Minibinder variants against pufferfish liver-type fatty acid-binding protein

The target was liver-type fatty acid-binding protein from Takifugu rubripes.

Target sequence: MSFSGKYQQVSQENFEPFMKAIGLPDEVIQQVKELKSTSEIEQNGNDFKITITTGPKVTVNKFTIGKETEMDTITGEKIKTVFHLDGNKLKVSLKGIESVTELADPNTITMTLGDVVYKTTSKRM

Starting minibinder sequence: QSLLEMLVEVLERHIERGDEAVFLLVLQILHNFMPDSDVEFMREFPRIMALYLKRKAERERAANQ

Folding the sequences together gives this model.
């Protein structure tokens, strides 16, 4: 099953507890929780290009599974990581935080951050 | 107190604590929420990044002693 497609975020779980735990005030949390992302995934074998649009901003990440990828962080620092594909789960760790993106069914991806699960659900458009 | 001011305070707190992963996450939230046309954002964003990099360098020097 291919991850390729365009997905619209439709729900999230544990957003508020997660954001409160990292120190965001309630006023901030209420405003930023309204931002929903659109994700476009292009998969060709082990080669991925993921474009995420959130509010006024767009990010693009290109990588190959199992190959060391050098990524620019938002501060301009470069970090090296490796993306792993485990069945229907795309996994990566950045600065000690693990991200898991799962193709839960042909029309649904989920993304989970960390062990205490901030989770988003997105539906194929 | 504006949304930007609140986010900047959170960012500065994590710079001082050295919580790099959390700092980057909060910085991404600020970046995603604020348009590039916002004058105060365009002033604060580079300042916060410079402060982060300065304090990171200071910690790395201290760790090597």

All structures and binding outcomes here were predicted by computation, and none was measured.

Variant 1 introduced p.Asp36Gln and p.Leu53Asn into the starting binder, and predicted binding was reduced. Binder Asp36, in a loop, had formed a salt bridge with target Lys57, while Leu53 in helix 3 had rested against target Glu77. The variant could not be placed reliably on the target. Losing the charge pair may have mattered, but the two effects could not be separated. Neither mutation was kept.

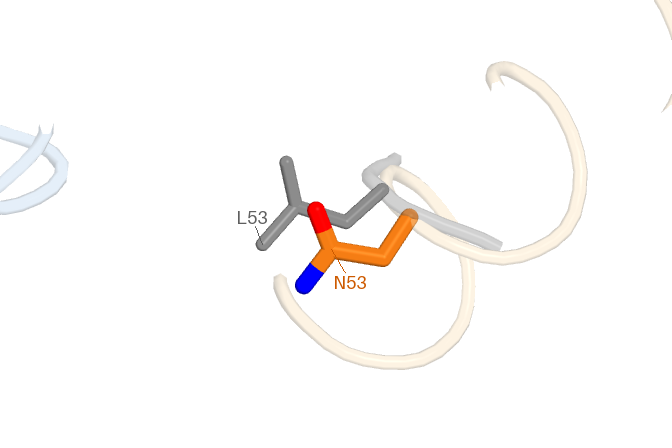
The p.Leu53Asn site with the old binder overlaid on the new pose, old side chain gray and new orange; target residues, otherwise blue, are too distant to be drawn. Dashes in these pictures mark polar contacts in a single prediction; some don't hold up in repeat predictions, and the text doesn't count them.

Variant 2 combined p.Ile29Met with p.Lys56Asn and was predicted to weaken binding. Binder Ile29 in helix 2 had packed against target Met19 and Val32, and Lys56 in helix 3 had paired with target Glu77. No dependable pose emerged. Flexible methionine might suit that hydrophobic patch less well than branched isoleucine, although it was not tested alone. The starting design was retained.

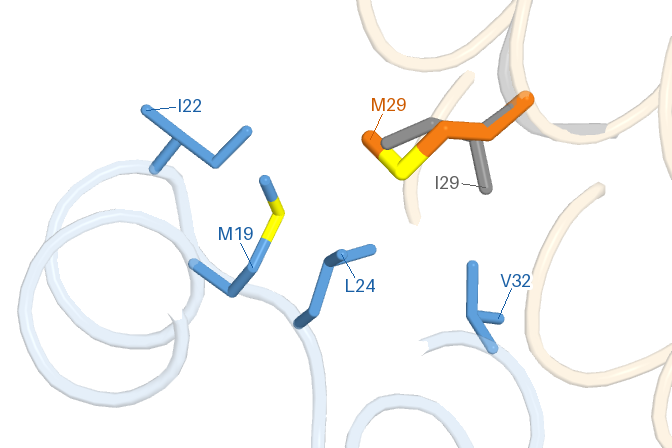
Binder p.Ile29Met with target Met19, Ile22, Leu24 and Val32.

With p.Phe33Tyr and p.Leu53Arg, variant 3 left predicted binding essentially unchanged. Binder Tyr33 in helix 2 touched target Gln31, Val32 and Leu35, as phenylalanine had. Binder Arg53 exchanged packing on target Glu77 for a hydrogen bond to the backbone of target Thr75. Nearby contacts shifted without evident benefit, and the variant was set aside.

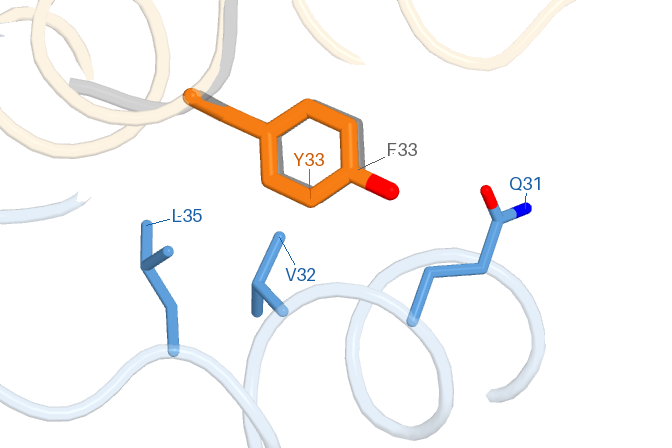
Binder p.Phe33Tyr beside target Gln31, Val32 and Leu35.

Variant 4 carried p.Leu3Ile and p.Leu24Phe, and the modelled interface improved. In binder helix 1, Ile3 kept the contacts with target Val28 and Gln31 and added Glu27. In helix 2, Leu24 had touched only target Lys95, whereas Phe24 also reached target Thr73 and Thr75. Broader packing at either site may have outweighed the loss of contact between binder His31 and target Ile74. This became the best design so far.

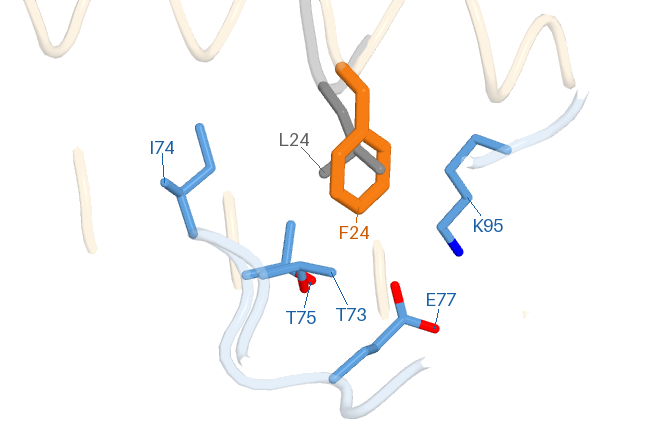
Binder p.Leu24Phe with target Thr73, Ile74, Thr75, Glu77 and Lys95.

In variant 5, p.Leu25Ser and p.Tyr52Asn sharply reduced predicted binding. Binder Leu25 in helix 2 had lain against target Phe18 and Ile97. Tyr52 in helix 3 had covered target Thr75 and Glu77, hydrogen bonding to the latter. The smaller polar replacements probably gave up useful packing, but the pose was too uncertain to show how. Both were dropped.

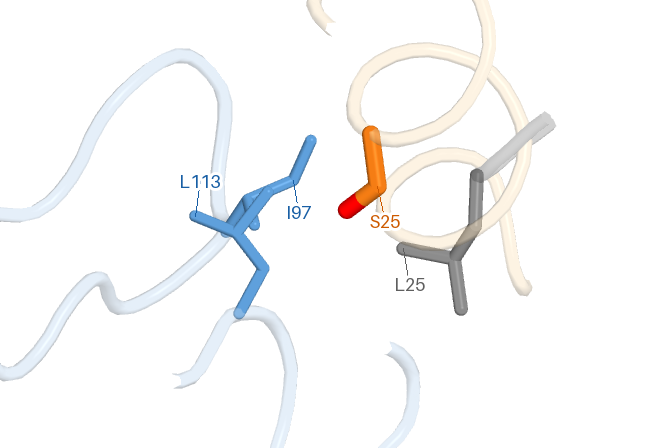
Binder p.Leu25Ser with target Ile97 and Leu113, the old binder overlaid on the new pose.

Variant 6, with p.Val22Lys and p.Phe33Tyr, was predicted to strengthen binding greatly. Binder Lys22 in helix 2 preserved valine's contact with target Ile22 and added a hydrogen bond to the backbone of target Ala21. Binder Tyr33 retained the ring's packing and hydrogen bonded to target Gln31. Adding polar bonds without sacrificing packing was a plausible explanation. However, the same tyrosine had made no such bond in variant 3, and neither mutation could be credited alone. Both were carried forward.

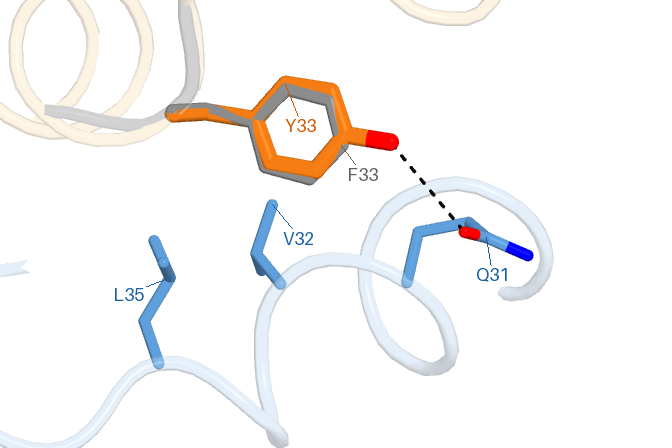
Binder p.Phe33Tyr with target Gln31, Val32 and Leu35.

Variant 7 placed p.Phe41Tyr and p.Met49Val in helix 3, and predicted binding was slightly improved. Binder Phe41 had only grazed target Lys57, whereas Tyr41 hydrogen bonded to it. Binder Val49 maintained methionine's contact with target Thr75, and binder His31 regained target Ile74. The added hydroxyl may have contributed to the small gain, and both mutations entered the best design so far.

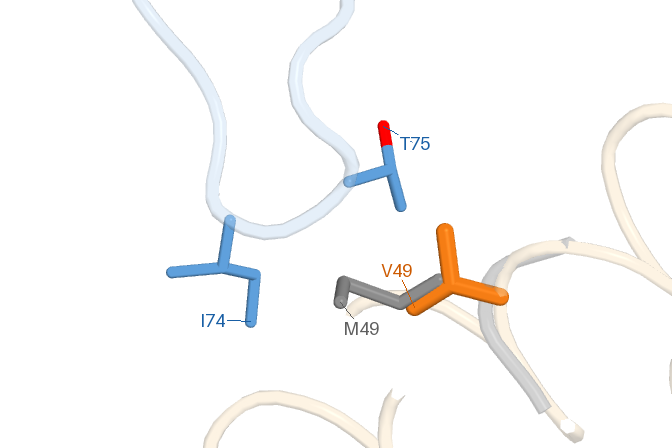
Binder p.Met49Val near target Ile74 and Thr75.

After p.Ala21Gln and p.Lys22Phe in variant 8, predicted binding was about the same. Binder Gln21 in helix 2 stayed against target Ile97 and added hydrogen bonds to the target backbone at Lys95 and Gly96. Binder Phe22 still touched target Ile22 but lacked lysine's bond to target Ala21, and binder Tyr52 lost a bond to target Lys95. Gains and losses may have cancelled, and the pair was not adopted.

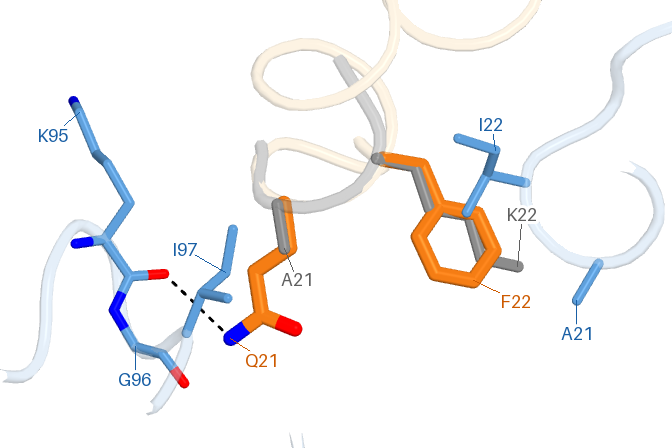
Binder p.Ala21Gln and p.Lys22Phe with target Ala21, Ile22, Lys95, Gly96 and Ile97.

Variant 9 paired p.His14Lys with p.His31Tyr, and the modelled interface deteriorated severely. Binder His14 in helix 1 had hydrogen bonded to the backbone of target Ile22. His31 in helix 2 had packed against target Lys57 and Ile74, bonding to Lys57 through its own backbone. With no trustworthy pose, the cause remained uncertain, though lysine may have failed to reproduce the bonding geometry of His14. The variant was discarded.

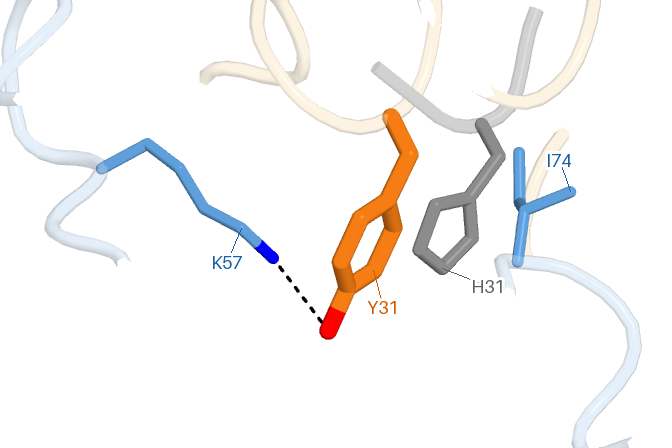
Binder p.His31Tyr with target Lys57 and Ile74, the old binder overlaid on the new pose.

The mutations in variant 10, p.Lys22Trp and p.Leu27Thr, were predicted to weaken binding greatly. Binder Trp22 kept contact with target Ile22 but lost the backbone hydrogen bond, a loss tolerated in variant 8. Binder Thr27 in helix 2 still touched target Ile74, yet binder Phe24 lost target Thr75 and binder Gln28 lost target Ile74. The bulky tryptophan or the smaller, more polar threonine may have unsettled the helix's fit. Neither was retained.

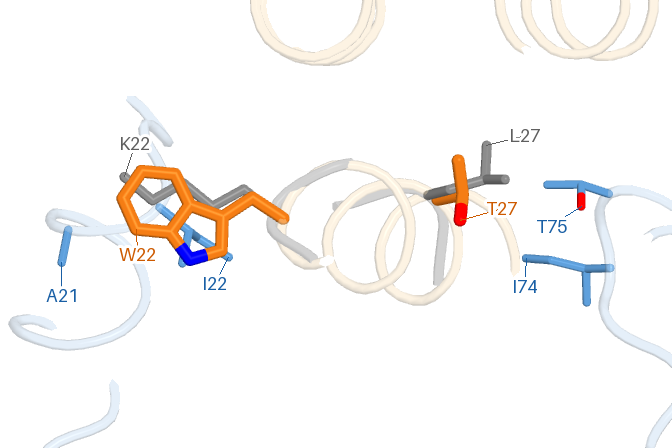
Binder p.Lys22Trp and p.Leu27Thr with target Ala21, Ile22, Ile74 and Thr75.

Variant 11 introduced p.Leu53Thr and p.Lys56His with no appreciable change in predicted binding. Both original binder residues had contacted target Glu77, Lys56 through a salt bridge, and neither replacement held a steady contact. This end of helix 3 therefore seemed to contribute little, perhaps partly because Lys56 had also sat near the like charge of target Lys95. The best design so far remained variant 7.

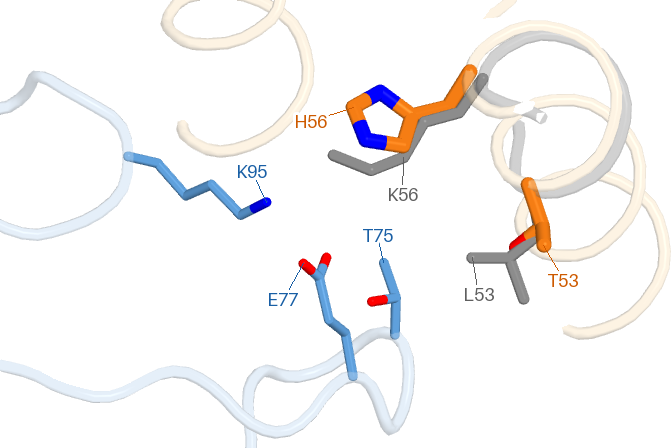
Binder p.Leu53Thr and p.Lys56His with target Thr75, Glu77 and Lys95.

For variant 12, carrying p.Leu27Thr and p.His31Glu, predicted binding was reduced. Binder Glu31 formed a salt bridge with target Lys57 but lost the backbone hydrogen bond. Binder Thr27 remained on target Ile74, while Gln28 came away from it and binder Phe24 left target Thr73 and Thr75. The resemblance to variant 10 suggested that Leu27 supported its neighbours' packing, although threonine was never tested alone. Both mutations were dropped.

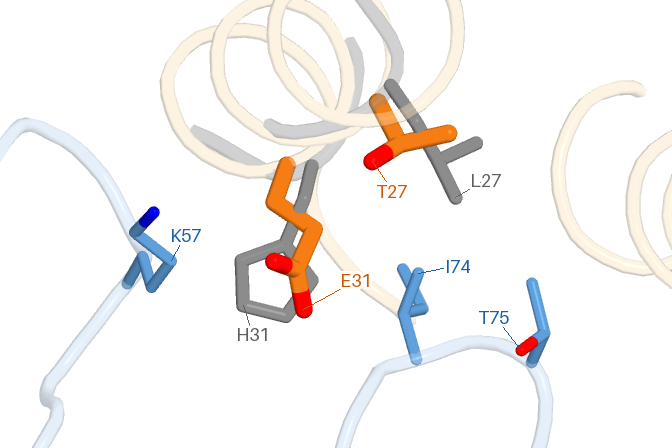
Binder p.Leu27Thr and p.His31Glu with target Lys57, Ile74 and Thr75.

Variant 13 combined p.Phe24Met and p.His31Tyr, and the modelled interface held steady. Binder Met24 reached target Thr73, Thr75 and Lys95, suggesting that a ring was not required there. Binder Tyr31 preserved histidine's contacts with target Lys57 and Ile74, including the backbone bond. That tolerance made p.His14Lys the likelier cause of the decline in variant 9. Neither new mutation was kept.

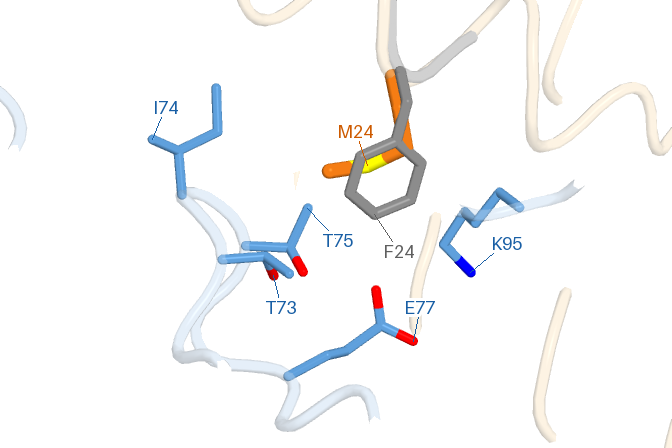
Binder p.Phe24Met with target Thr73, Ile74, Thr75, Glu77 and Lys95.

In variant 14, p.Lys22Pro and p.Phe24Met left predicted binding effectively unchanged. Binder Pro22 touched target Ile22 without bonding to target Ala21, and binder Met24 covered target Thr73 and Thr75 but not Lys95. Proline often disrupts helices, but may have been tolerated because it sat near the start of helix 2. Variant 7 stayed in place.

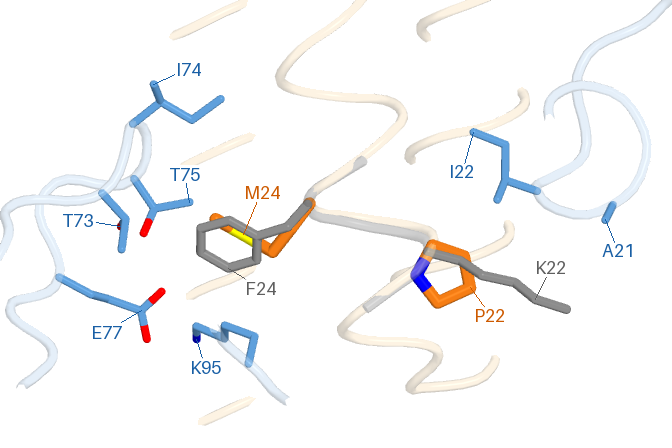
Binder p.Lys22Pro and p.Phe24Met with target Ala21, Ile22, Thr73, Ile74, Thr75, Glu77 and Lys95.

Variant 15, with p.Arg13Gln and p.His31Trp, was predicted to bind about as well as the best design so far. Binder Arg13 in helix 1 had merely brushed target Gly23, and Gln13 made no lasting contact. Binder Trp31 kept the interactions with target Lys57 and Ile74 and extended to Thr59. The site appeared to have room for a larger ring without rewarding it, and the pair was not carried forward.

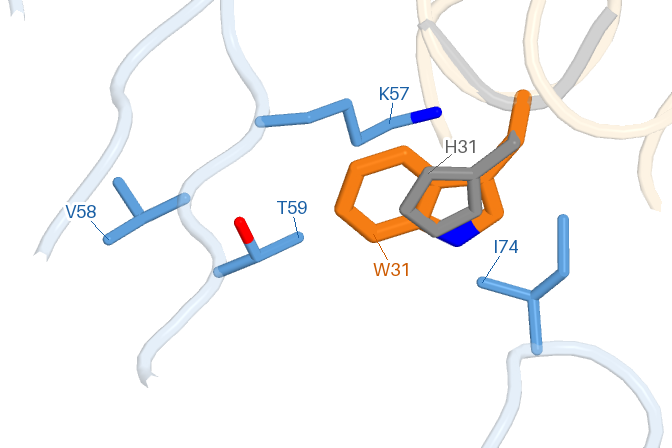
Binder p.His31Trp with target Lys57, Val58, Thr59 and Ile74.

With p.Met6Arg and p.Lys22Tyr in variant 16, the modelled interface deteriorated. Binder Met6 in helix 1 had spanned target Pro25, Glu27 and Val28; arginine kept Val28 and formed a salt bridge with Glu27 but left Pro25. Binder Tyr22 touched target Ile22 and Leu113 and lost the backbone bond. Elsewhere, binder Ala21, Phe24 and Tyr33 lost packing on target Ile97, Thr75 and Gln31, respectively, suggesting a shifted fit that the new contacts did not offset. The variant was rejected.

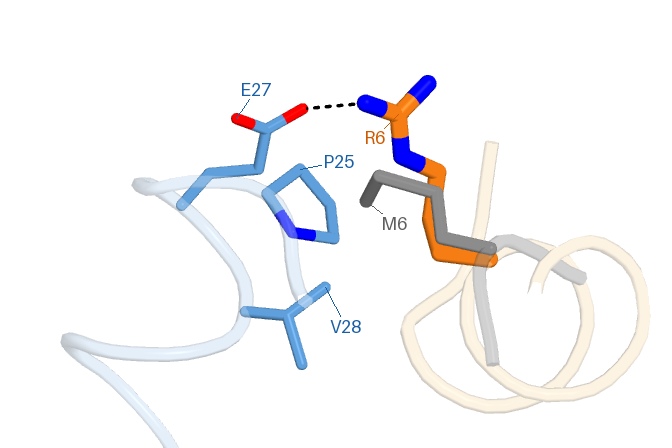
Binder p.Met6Arg with target Pro25, Glu27 and Val28.

The best design overall was variant 7, which carried p.Leu3Ile, p.Val22Lys, p.Leu24Phe, p.Phe33Tyr, p.Phe41Tyr and p.Met49Val. Its interface was modelled with confidence, and predicted binding was greatly improved over the start.

Final sequence: QSILEMLVEVLERHIERGDEAKFFLVLQILHNYMPDSDVEYMREFPRIVALYLKRKAERERAANQ

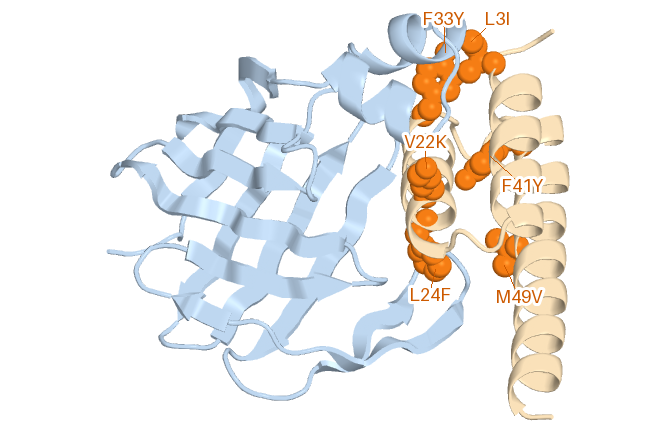
The whole final complex, with the target pale blue, the binder pale orange and side chains differing from the start shown as orange spheres.

Because mutations came in pairs, preferences at single positions remained inferences. The predictions favored a largely hydrophobic face on binder helix 2: Leu25 against target Phe18, Ile22 and Ile97, Ile29 against target Met19 and Val32, Leu27 against target Ile74, and phenylalanine or methionine at position 24 over target Thr73 and Thr75. On helix 1, they favored nonpolar Ile3 and Met6 around target Val28.

Around that packing, the favored design had binder His14 and Lys22 bonding to the target backbone, Tyr33 bonding to target Gln31, and Asp36 and Tyr41 engaging target Lys57. Binder Tyr52 lay over target Thr75 and Glu77. Binder position 31 accepted histidine, tyrosine or tryptophan, position 22 also tolerated phenylalanine or proline, and the contacts of positions 53 and 56 appeared dispensable. The predictions argued against variants that put small polar residues at binder positions 25, 27 or 52, replaced His14, Ile29 or Asp36, placed tryptophan or tyrosine at 22, or gained a salt bridge at the expense of existing packing.